Mutations in an antibody Fv modelled against a Brevundimonas response regulator

The starting design was an antibody Fv placed against a response regulator transcription factor from Brevundimonas, of which the sequence used may represent a single domain. All structures and effects on binding described here came from computation, and none was measured in an experiment.

Target: MAVADLDEEDRPALTPRERDVVRWTAQGLTTRDMGALMGISPHTVGEHLKNIRRKLGTQNSAHTIAVAYRCGELTID

Starting design: VH: DVQLQESGPGLVKPSQSLSLTCSVTGYSITSGHYWSWIRQFPGNKLEWMGYISSRGRTRFNPSLKSRFSITRDTSKNQFFLKLNSVTTEDTATYYCTRLKKYSLEFDFWGQGTSVTVSS VL: DIQLTQTTSSLSASLGDRVTISCRASQDIRDNLNWYQQKPDGTVKLLIYYASILQSGVPSRFTASGSGRDYSLAISNLEQEDIATYFCQQNRRYPFTFGGGTKLEIK

The predicted pose of the binder on its target:
């Protein structure tokens, strides 16, 4: 059984914008791209990324994406 | 600082039940993460036995086939191992550990307690 | 279940050396690989998680790399305190499994 079968109680407390940032990061968007989509600076997108990593206990984007799939924040469709 | 400490009998007779306690300080077992048991057989092989979540849900290694349970006493900040119908093959050093909730690495370990199953 | 093989069960090296310990998984584990140090007294510490991320408080002379099925731990500038057995462990699939360990001795 893959570890991706986490219970709903184990879902991280990501904000709606943090979920969007995770999803767009997985799709390959840059912080500039995300800033344009959100109407904010790339620096502010970077702060969202730092908060996401702190919440998930990850240190880089590849690990963050892997954990997001594990927690059901991202799905393979 | 998070610390885990195993306690319990070091000798158990075959067919009896093994019971161990993990006492946790520096972090509440209801605040997050998974609280796990790992054992090490003679010859160094490590086996993950299972965990109990901060909300009390359990997951077990299928190799233990319902002989194994994990419970807790949240008022004492302790969690417990019970292994039924032991044989000499259950002789091992038993560790309690914390498994990080999302990244799933064992970041804190107890010192380990040696258990021998013998007549 | 995913098997992890540490082909070298023991190795001997001198103070100041660099050593590399290998771990091979029975299938692609996509960097879901952790490394632990077990001292002779039985105490265990996490060194590395997610293939290459150094745990807080672990000396930078420990490094790790790998992908797919093949992973390694490197220890540079060996010190006496590095006498230990090193285990890899996968968290790609339940049940979690460990390699057989590599015992490091310093002569």
């Amino acid at each position: 059984m893959a570890v991706a079968d986490l219970d709903e109680e184990d879902r991280p407390a990501l904000t709606p914008r943090e979920r969007d940032v995770v999803r767009w990061t997985a799709q390959g968007l840059t912080t500039r791209d995300m800033g344009a989509l959100m109407g904010i600076s790339p620096h502010t997108v970077g702060e969202h990324l730092k908060n996401i990593r702190r919440k998930l206990g990850t240190q880089n984007s590849a690990h963050t994406i892997a954990v997001a799939y594990r927690c059901g924040e991202l799905t393979i469709d | 600082d998070v610390q885990l400490q195993e306690s319990g009998p070091g000798l158990v007779k075959p067919s009896q039940s093994l019971s161990l306690t993990c006492s946790v300080t520096g972090y509440s077992i209801t605040s997050g993460h998974y609280w796990s048991w790992i054992r090490q057989f003679p010859g160094n092989k490590l086996e993950w036995m299972g965990y109990i979540s901060s909300r009390g849900r359990t997951r077990f290694n299928p190799s233990l086939k319902s002989r194994f349970s994990i419970t807790r006493d949240t008022s004492k900040n302790q969690f417990f191992l019970k292994l039924n119908s032991v044989t000499t093959e259950d002789t091992a050093t038993y560790y309690c550990t914390r498994l990080k909730k999302y990244s799933l690495e064992f970041d804190f370990w107890g010192q380990g307690t040696s258990v021998t199953v013998s007549s | 279940d995913i098997q992890l093989t540490q082909t070298t069960s023991s190795l001997s090296a001198s103070l100041g050396d660099r050593v590399t310990i290998s771990c091979r998984a029975s299938q692609d584990i996509r960097d879901n690989l952790n490394w632990y140090q077990q001292k002779p007294d039985g105490t265990v510490k996490l060194l590395i998680y997610y293939a290459s991320i150094l745990q807080s408080g672990v000396p930078s002379r420990f490094t790790a790399s790998g992908s797919g099925r093949d992973y390694s731990l490197a220890i540079s500038n060996l010190e006496q305190e590095d006498i230990a057995t090193y285990f890899c462990q996968q968290n790609r699939r339940y049940p979690f499994t460990f390699g057989g360990g590599t015992k490091l001795e310093i002569k």

Residues were numbered sequentially along each chain; those of the antibody carry the prefix VH or VL, and unprefixed residues belong to the target. VH R55 and VH R57 formed salt bridges with the target's acidic E9 and D7, respectively. In CDR-H3, VH Y102 lay among D10, R11, P12 and L56, while the loop's backbone hydrogen-bonded to R70, as did VL N32. VL Y49, VL Y50 and VL I53 gathered around the helical residue H63, and CDR-L3 met V3 near the target's N-terminus. Each round mutated the best design so far, termed the reference, and was compared with it.

(1) The first round combined VH S103E with VL Y94F. The serine had hydrogen-bonded to R70 through its backbone, and the tyrosine had rested against V3. Predicted affinity fell sharply, and the starting design remained the reference. The variant could not be placed reliably on the target, so neither the added charge nor the missing hydroxyl could be singled out as the cause.

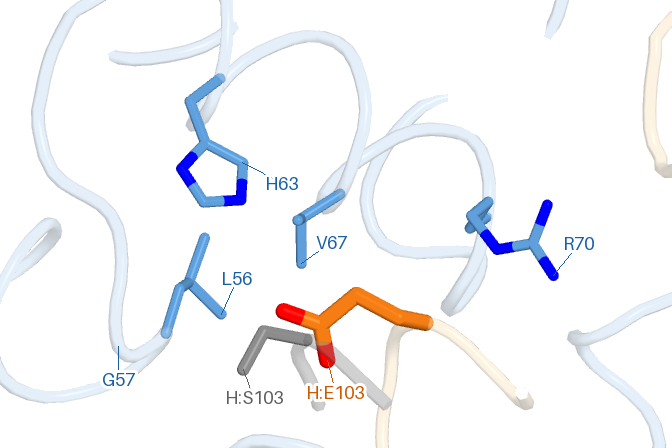
VH S103E, with the old side chain in gray, the new one in orange, and target residues L56, G57, H63, V67 and R70 in blue. Dashes in these pictures mark polar contacts in a single prediction; the text follows the consensus of the predictions, so the two can differ.

(2) VL Y50F removed the hydroxyl from a CDR-L2 ring that lay across the helical residues A62, H63 and A66. The result was a large fall in predicted affinity, and the mutation was set aside. No dependable binding geometry emerged, and the tyrosine's contacts, which included no hydrogen bond to the target, did not explain the loss.

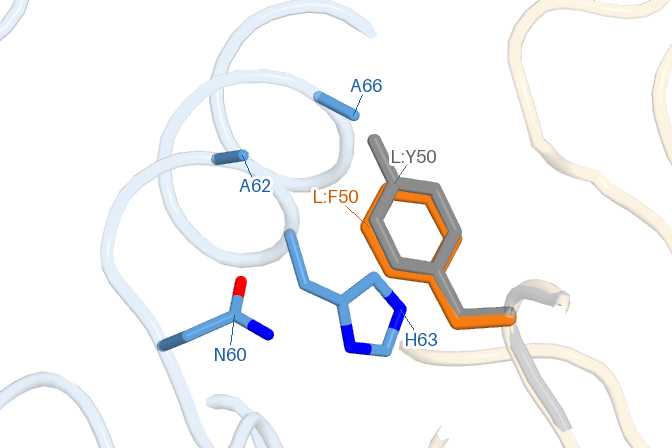
VL Y50F laid onto the earlier design's pose, beside target residues N60, A62, H63 and A66.

(3) VH R59K, in CDR-H2, was paired with VL Y94S, in CDR-L3. The arginine had only grazed M1 and D5, whereas the tyrosine had contacted V3. Predicted affinity fell, and neither mutation was kept. Loss of the ring beside V3 may have contributed, but the variant's position was uncertain and the two mutations were not separated.

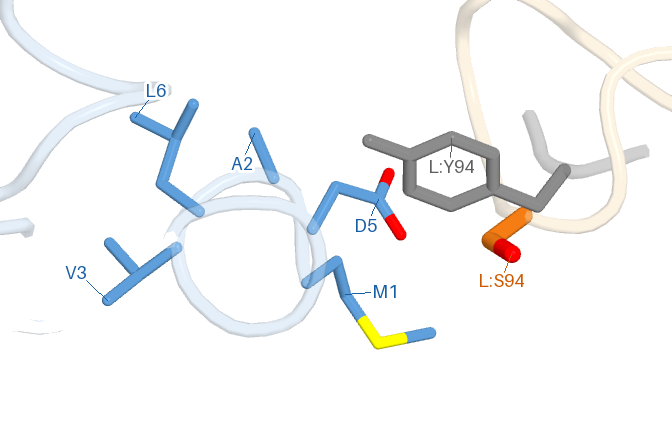
VL Y94S with target residues M1, A2, V3, D5 and L6.

(4) VH Y102S put a small polar side chain into CDR-H3. The tyrosine had contacted D10, R11, P12 and L56 and hydrogen-bonded to the D10 backbone, while its own backbone bonded to R70. Predicted affinity dropped steeply, leaving the reference unchanged. The complex could not be modelled with confidence; serine was probably too short to fill the site or reach D10.

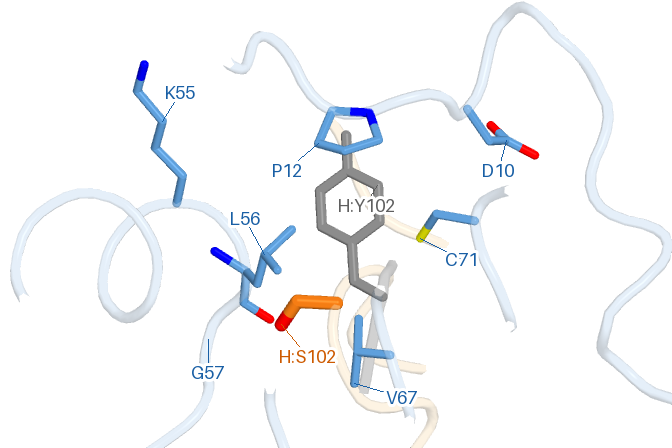
VH Y102S laid onto the earlier design's pose, among target residues including D10, P12, L56, V67 and C71.

(5) VL N91D and VL R93F altered two CDR-L3 residues at the margin of contact, the asparagine near V3 and R70 and the arginine near M1, A2 and V3. Predicted affinity rose, and the variant became the reference. VL D91 formed a salt bridge with R70 and hydrogen-bonded to it through its backbone, while VL F93 settled against M1, A2 and V3. Elsewhere, VH Y102 reached V67, VL I2 reached M1 and VH R55 bonded to the E9 backbone, although VH R57 lost its packing against D7 and VL Y94 left V3. An acid facing arginine and a ring facing nonpolar residues both plausibly helped, but their shares were unknown.

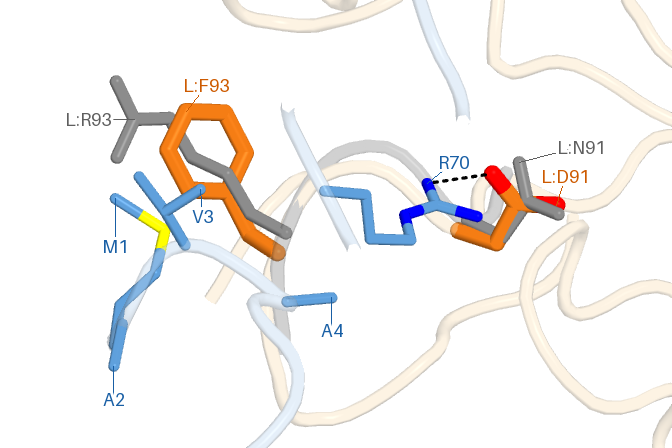
VL N91D and VL R93F with target residues M1, A2, V3, A4 and R70.

(6) VH Y102V replaced a tyrosine that now sat among L6, P12, L56, V67 and C71 and retained its hydrogen bonds to D10 and R70. A large fall in predicted affinity followed, and the tyrosine was kept. No trustworthy placement was found. Valine, although hydrophobic like these neighbours, presumably lacked the reach of the ring and its hydroxyl.

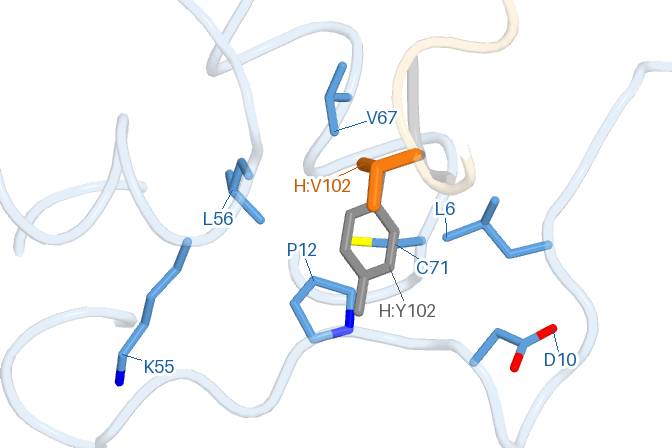
VH Y102V with target residues including L6, D10, P12, L56, V67 and C71.

(7) VH Y102P introduced proline in place of the same ring, with its hydrophobic contacts and bonds to D10 and R70. Predicted affinity fell, though less than with serine or valine, and the reference stood. Proline touched L6, L56 and V67 but gave up P12, C71 and the hydrogen bonds. VH R55 and VH R57 also lost interactions with E9, while VL F96 gained contact with A4. The compact ring apparently replaced only part of the tyrosine's packing.

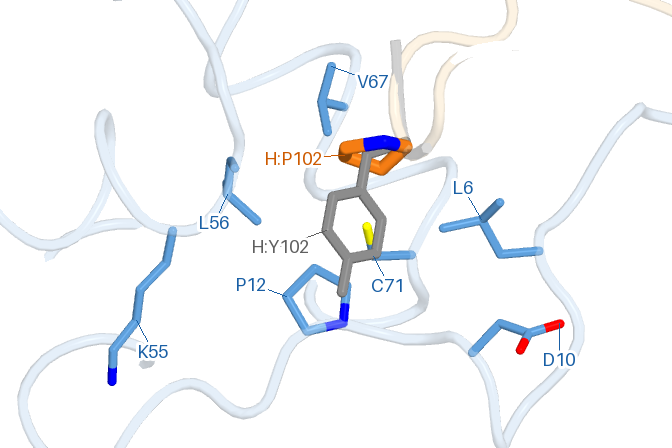
VH Y102P with target residues including L6, D10, P12, L56, V67 and C71.

(8) VL F93W enlarged the CDR-L3 ring that covered M1, A2 and V3. Predicted affinity was essentially unchanged, and phenylalanine was retained. Tryptophan met the same residues, which suggested that the target's N-terminus had room for a larger ring but offered it nothing further.

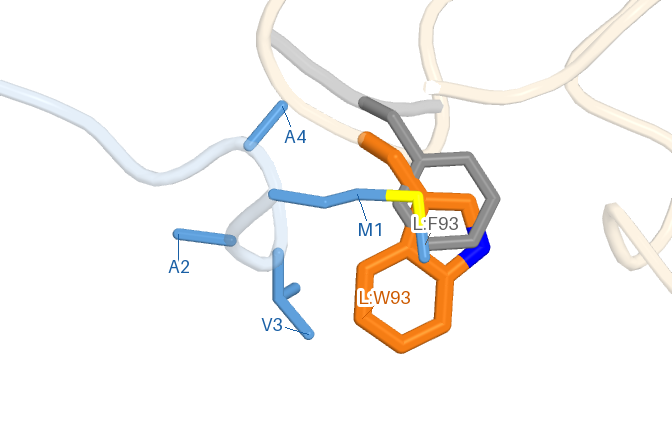
VL F93W with target residues M1, A2, V3 and A4.

(9) VH Y34H was made together with VH L104R. The CDR-H1 tyrosine had contacted L6 and hydrogen-bonded to D10, and the CDR-H3 leucine had lain against R70. The pair lowered predicted affinity greatly and was discarded. A positive charge beside R70 might have been repelled, or histidine might have fallen short of D10, but without a reliable model of the complex both ideas remained conjecture.

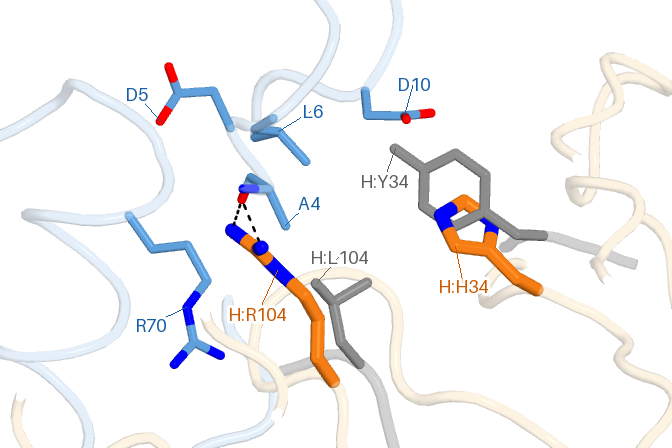
VH Y34H and VH L104R with target residues A4, D5, L6, D10 and R70.

(10) VH Y102I and VL D91Y replaced, respectively, the ring lodged near P12 and L56 and the aspartate that formed a salt bridge with R70. Predicted affinity fell far below that of the reference, which was retained. The binding geometry was unresolved. Isoleucine could not supply the hydroxyl that had reached D10, nor tyrosine the charge that had matched R70, so either mutation could have been responsible.

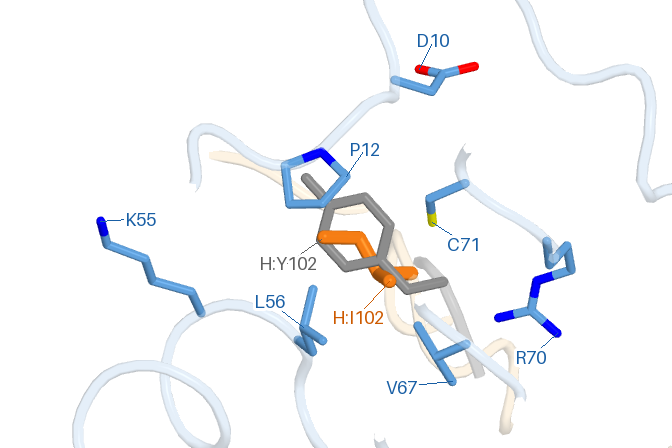
VH Y102I with target residues including D10, P12, L56, V67, R70 and C71.

(11) VL N32F was combined with VL Y50F. The CDR-L1 asparagine had hydrogen-bonded to R70, and the tyrosine had covered A62, H63 and A66. Predicted affinity rose, and both mutations were carried forward. VL F32 lay against A66 and R70, and VL F50 preserved the tyrosine's contacts. VH R59 gained a salt bridge to D5, VL Y94 a hydrogen bond to the D5 backbone and VL Y49 a contact with Q59, while VH Y102 lost V67. The two rings may have formed a continuous nonpolar surface along the helix. Because VL Y50F alone had been strongly unfavourable in round 2, its effect seemed to depend on context, whether VL F32 or the CDR-L3 mutations acquired since.

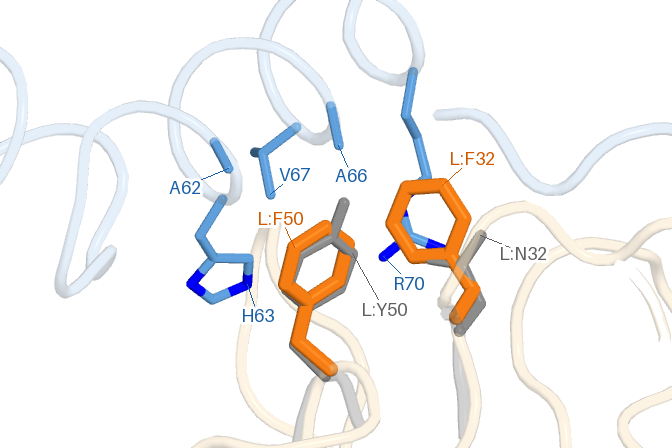
VL N32F and VL Y50F with target residues A62, H63, A66, V67 and R70.

(12) VH R55K accompanied VH Y102W. The CDR-H2 arginine had touched E9 and bonded to its backbone; the tyrosine had contacted L6, P12, L56 and C71 and bonded to D10 and R70. Predicted affinity declined, and the pair was not adopted. Lysine reproduced the arginine's contacts, whereas tryptophan kept most of the tyrosine's but lost C71 and the bond to the D10 backbone. The salt bridge from VH R57 to D7 also disappeared. Tryptophan was thus the likelier cause, although it was not tested alone.

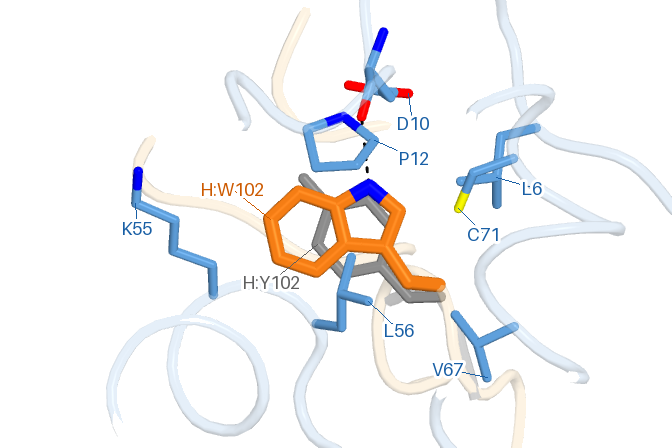
VH Y102W with target residues including L6, D10, P12, L56, V67 and C71.

(13) VL Y49Q changed a framework residue whose ring had leaned on Q59 and H63. Predicted affinity held about level, and the reference stayed. Glutamine made only marginal contact with either residue, implying that the ring's packing there had contributed little.

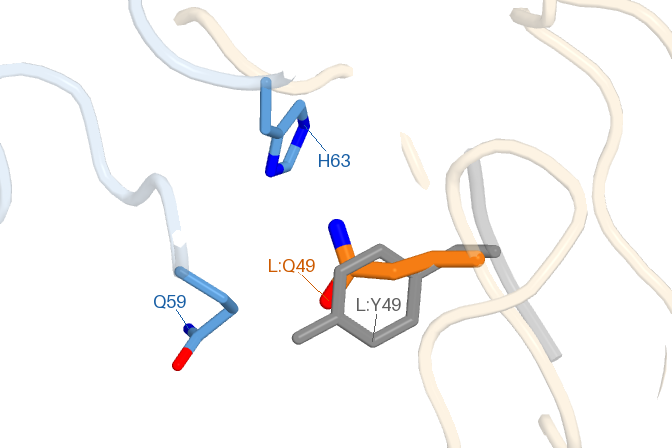
VL Y49Q with target residues Q59 and H63.

(14) VL R92F and VL F93V changed adjacent CDR-L3 positions. The arginine had shared a main-chain hydrogen bond with A4, and the phenylalanine had covered M1, A2 and V3. There was no appreciable change in predicted affinity, and neither mutation was kept. VL F92 preserved the bond and reached M1, while VL V93 only brushed A2 and A4. VH L104 gained L6, but VL I2 left M1, VH R55 lost its bond to E9 and VH R57 its salt bridge to D7. The new ring may have compensated for the one removed next door.

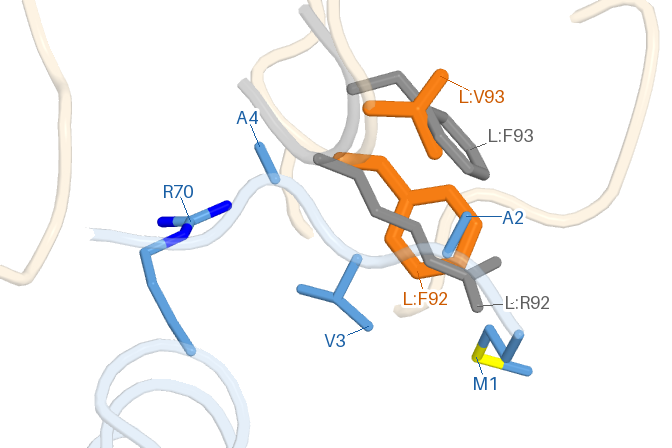
VL R92F and VL F93V with target residues M1, A2, V3, A4 and R70.

(15) VH S103T added a methyl group to the CDR-H3 serine whose backbone bonded to R70. This raised predicted affinity and established a new reference. Threonine kept the backbone bond and also made contact with H63. As no other contact changed, the gain probably came from filling a small space beside the histidine.

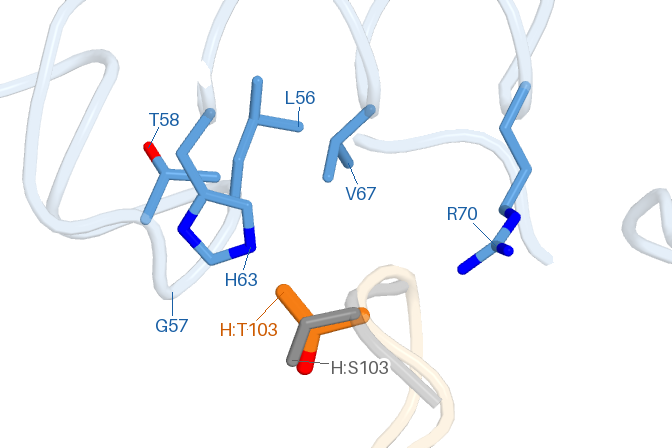
VH S103T with target residues L56, G57, T58, H63, V67 and R70.

(16) VL F50L substituted a branched aliphatic side chain for the ring spanning A62, H63 and A66. Predicted affinity fell heavily, and phenylalanine was retained. Leucine touched H63 and V67 and bonded to H63 through its backbone, but no longer met A62 or A66. VH T103 lost H63, and the salt bridges from VH R57 to D7 and VH K101 to D10 were broken. A flat ring probably covered the alanines better and helped to position the rest of the interface.

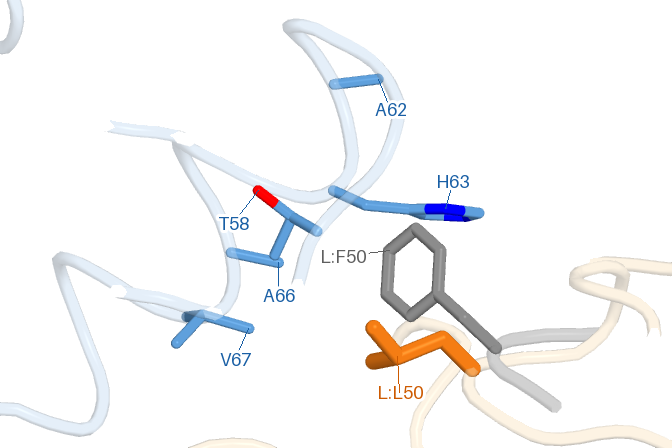
VL F50L with target residues T58, A62, H63, A66 and V67.

The best design overall was that of round 15, carrying VH S103T, VL N32F, VL Y50F, VL N91D and VL R93F. Its predicted affinity was far above that of the starting design, and its interface was modelled with moderate confidence.

Final design: VH: DVQLQESGPGLVKPSQSLSLTCSVTGYSITSGHYWSWIRQFPGNKLEWMGYISSRGRTRFNPSLKSRFSITRDTSKNQFFLKLNSVTTEDTATYYCTRLKKYTLEFDFWGQGTSVTVSS VL: DIQLTQTTSSLSASLGDRVTISCRASQDIRDFLNWYQQKPDGTVKLLIYFASILQSGVPSRFTASGSGRDYSLAISNLEQEDIATYFCQQDRFYPFTFGGGTKLEIK

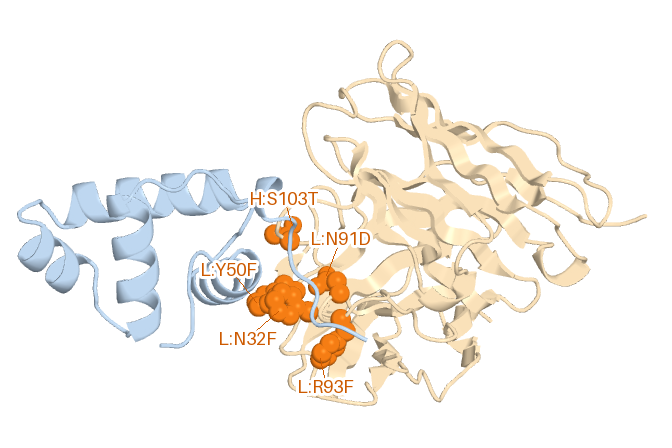
The whole final complex, with the target in pale blue, the binder in pale orange and the side chains that differ from the start as orange spheres.

Taken together, the predictions favoured a binder anchored by VH Y102, whose ring occupied the site lined by L6, P12, L56 and C71 while its hydroxyl reached the D10 backbone. Around R70 they favoured an acid at VL 91, backbone hydrogen bonds from CDR-H3, and nonpolar side chains at VL 32 and VH 104, although the side-chain evidence came from paired mutations. The helical surface at A62, H63 and A66 was best served by an aromatic ring at VL 50, with threonine at VH 103 beside H63. The nonpolar N-terminus suited a ring at VL 93, or apparently at VL 92, and the acidic stretch from D5 to D10 was met by the basic VH R55, VH R57, VH R59 and VH K101.

The predictions argued against replacing VH Y102 or removing the ring at VL 50, where even the choice between tyrosine and phenylalanine depended on the surrounding residues. Less certainly, they disfavoured glutamate at VH 103, arginine at VH 104, histidine at VH 34 and loss of the acid at VL 91. VL 49 and VL 93 were more permissive, accepting glutamine and tryptophan, respectively, with little change in predicted affinity.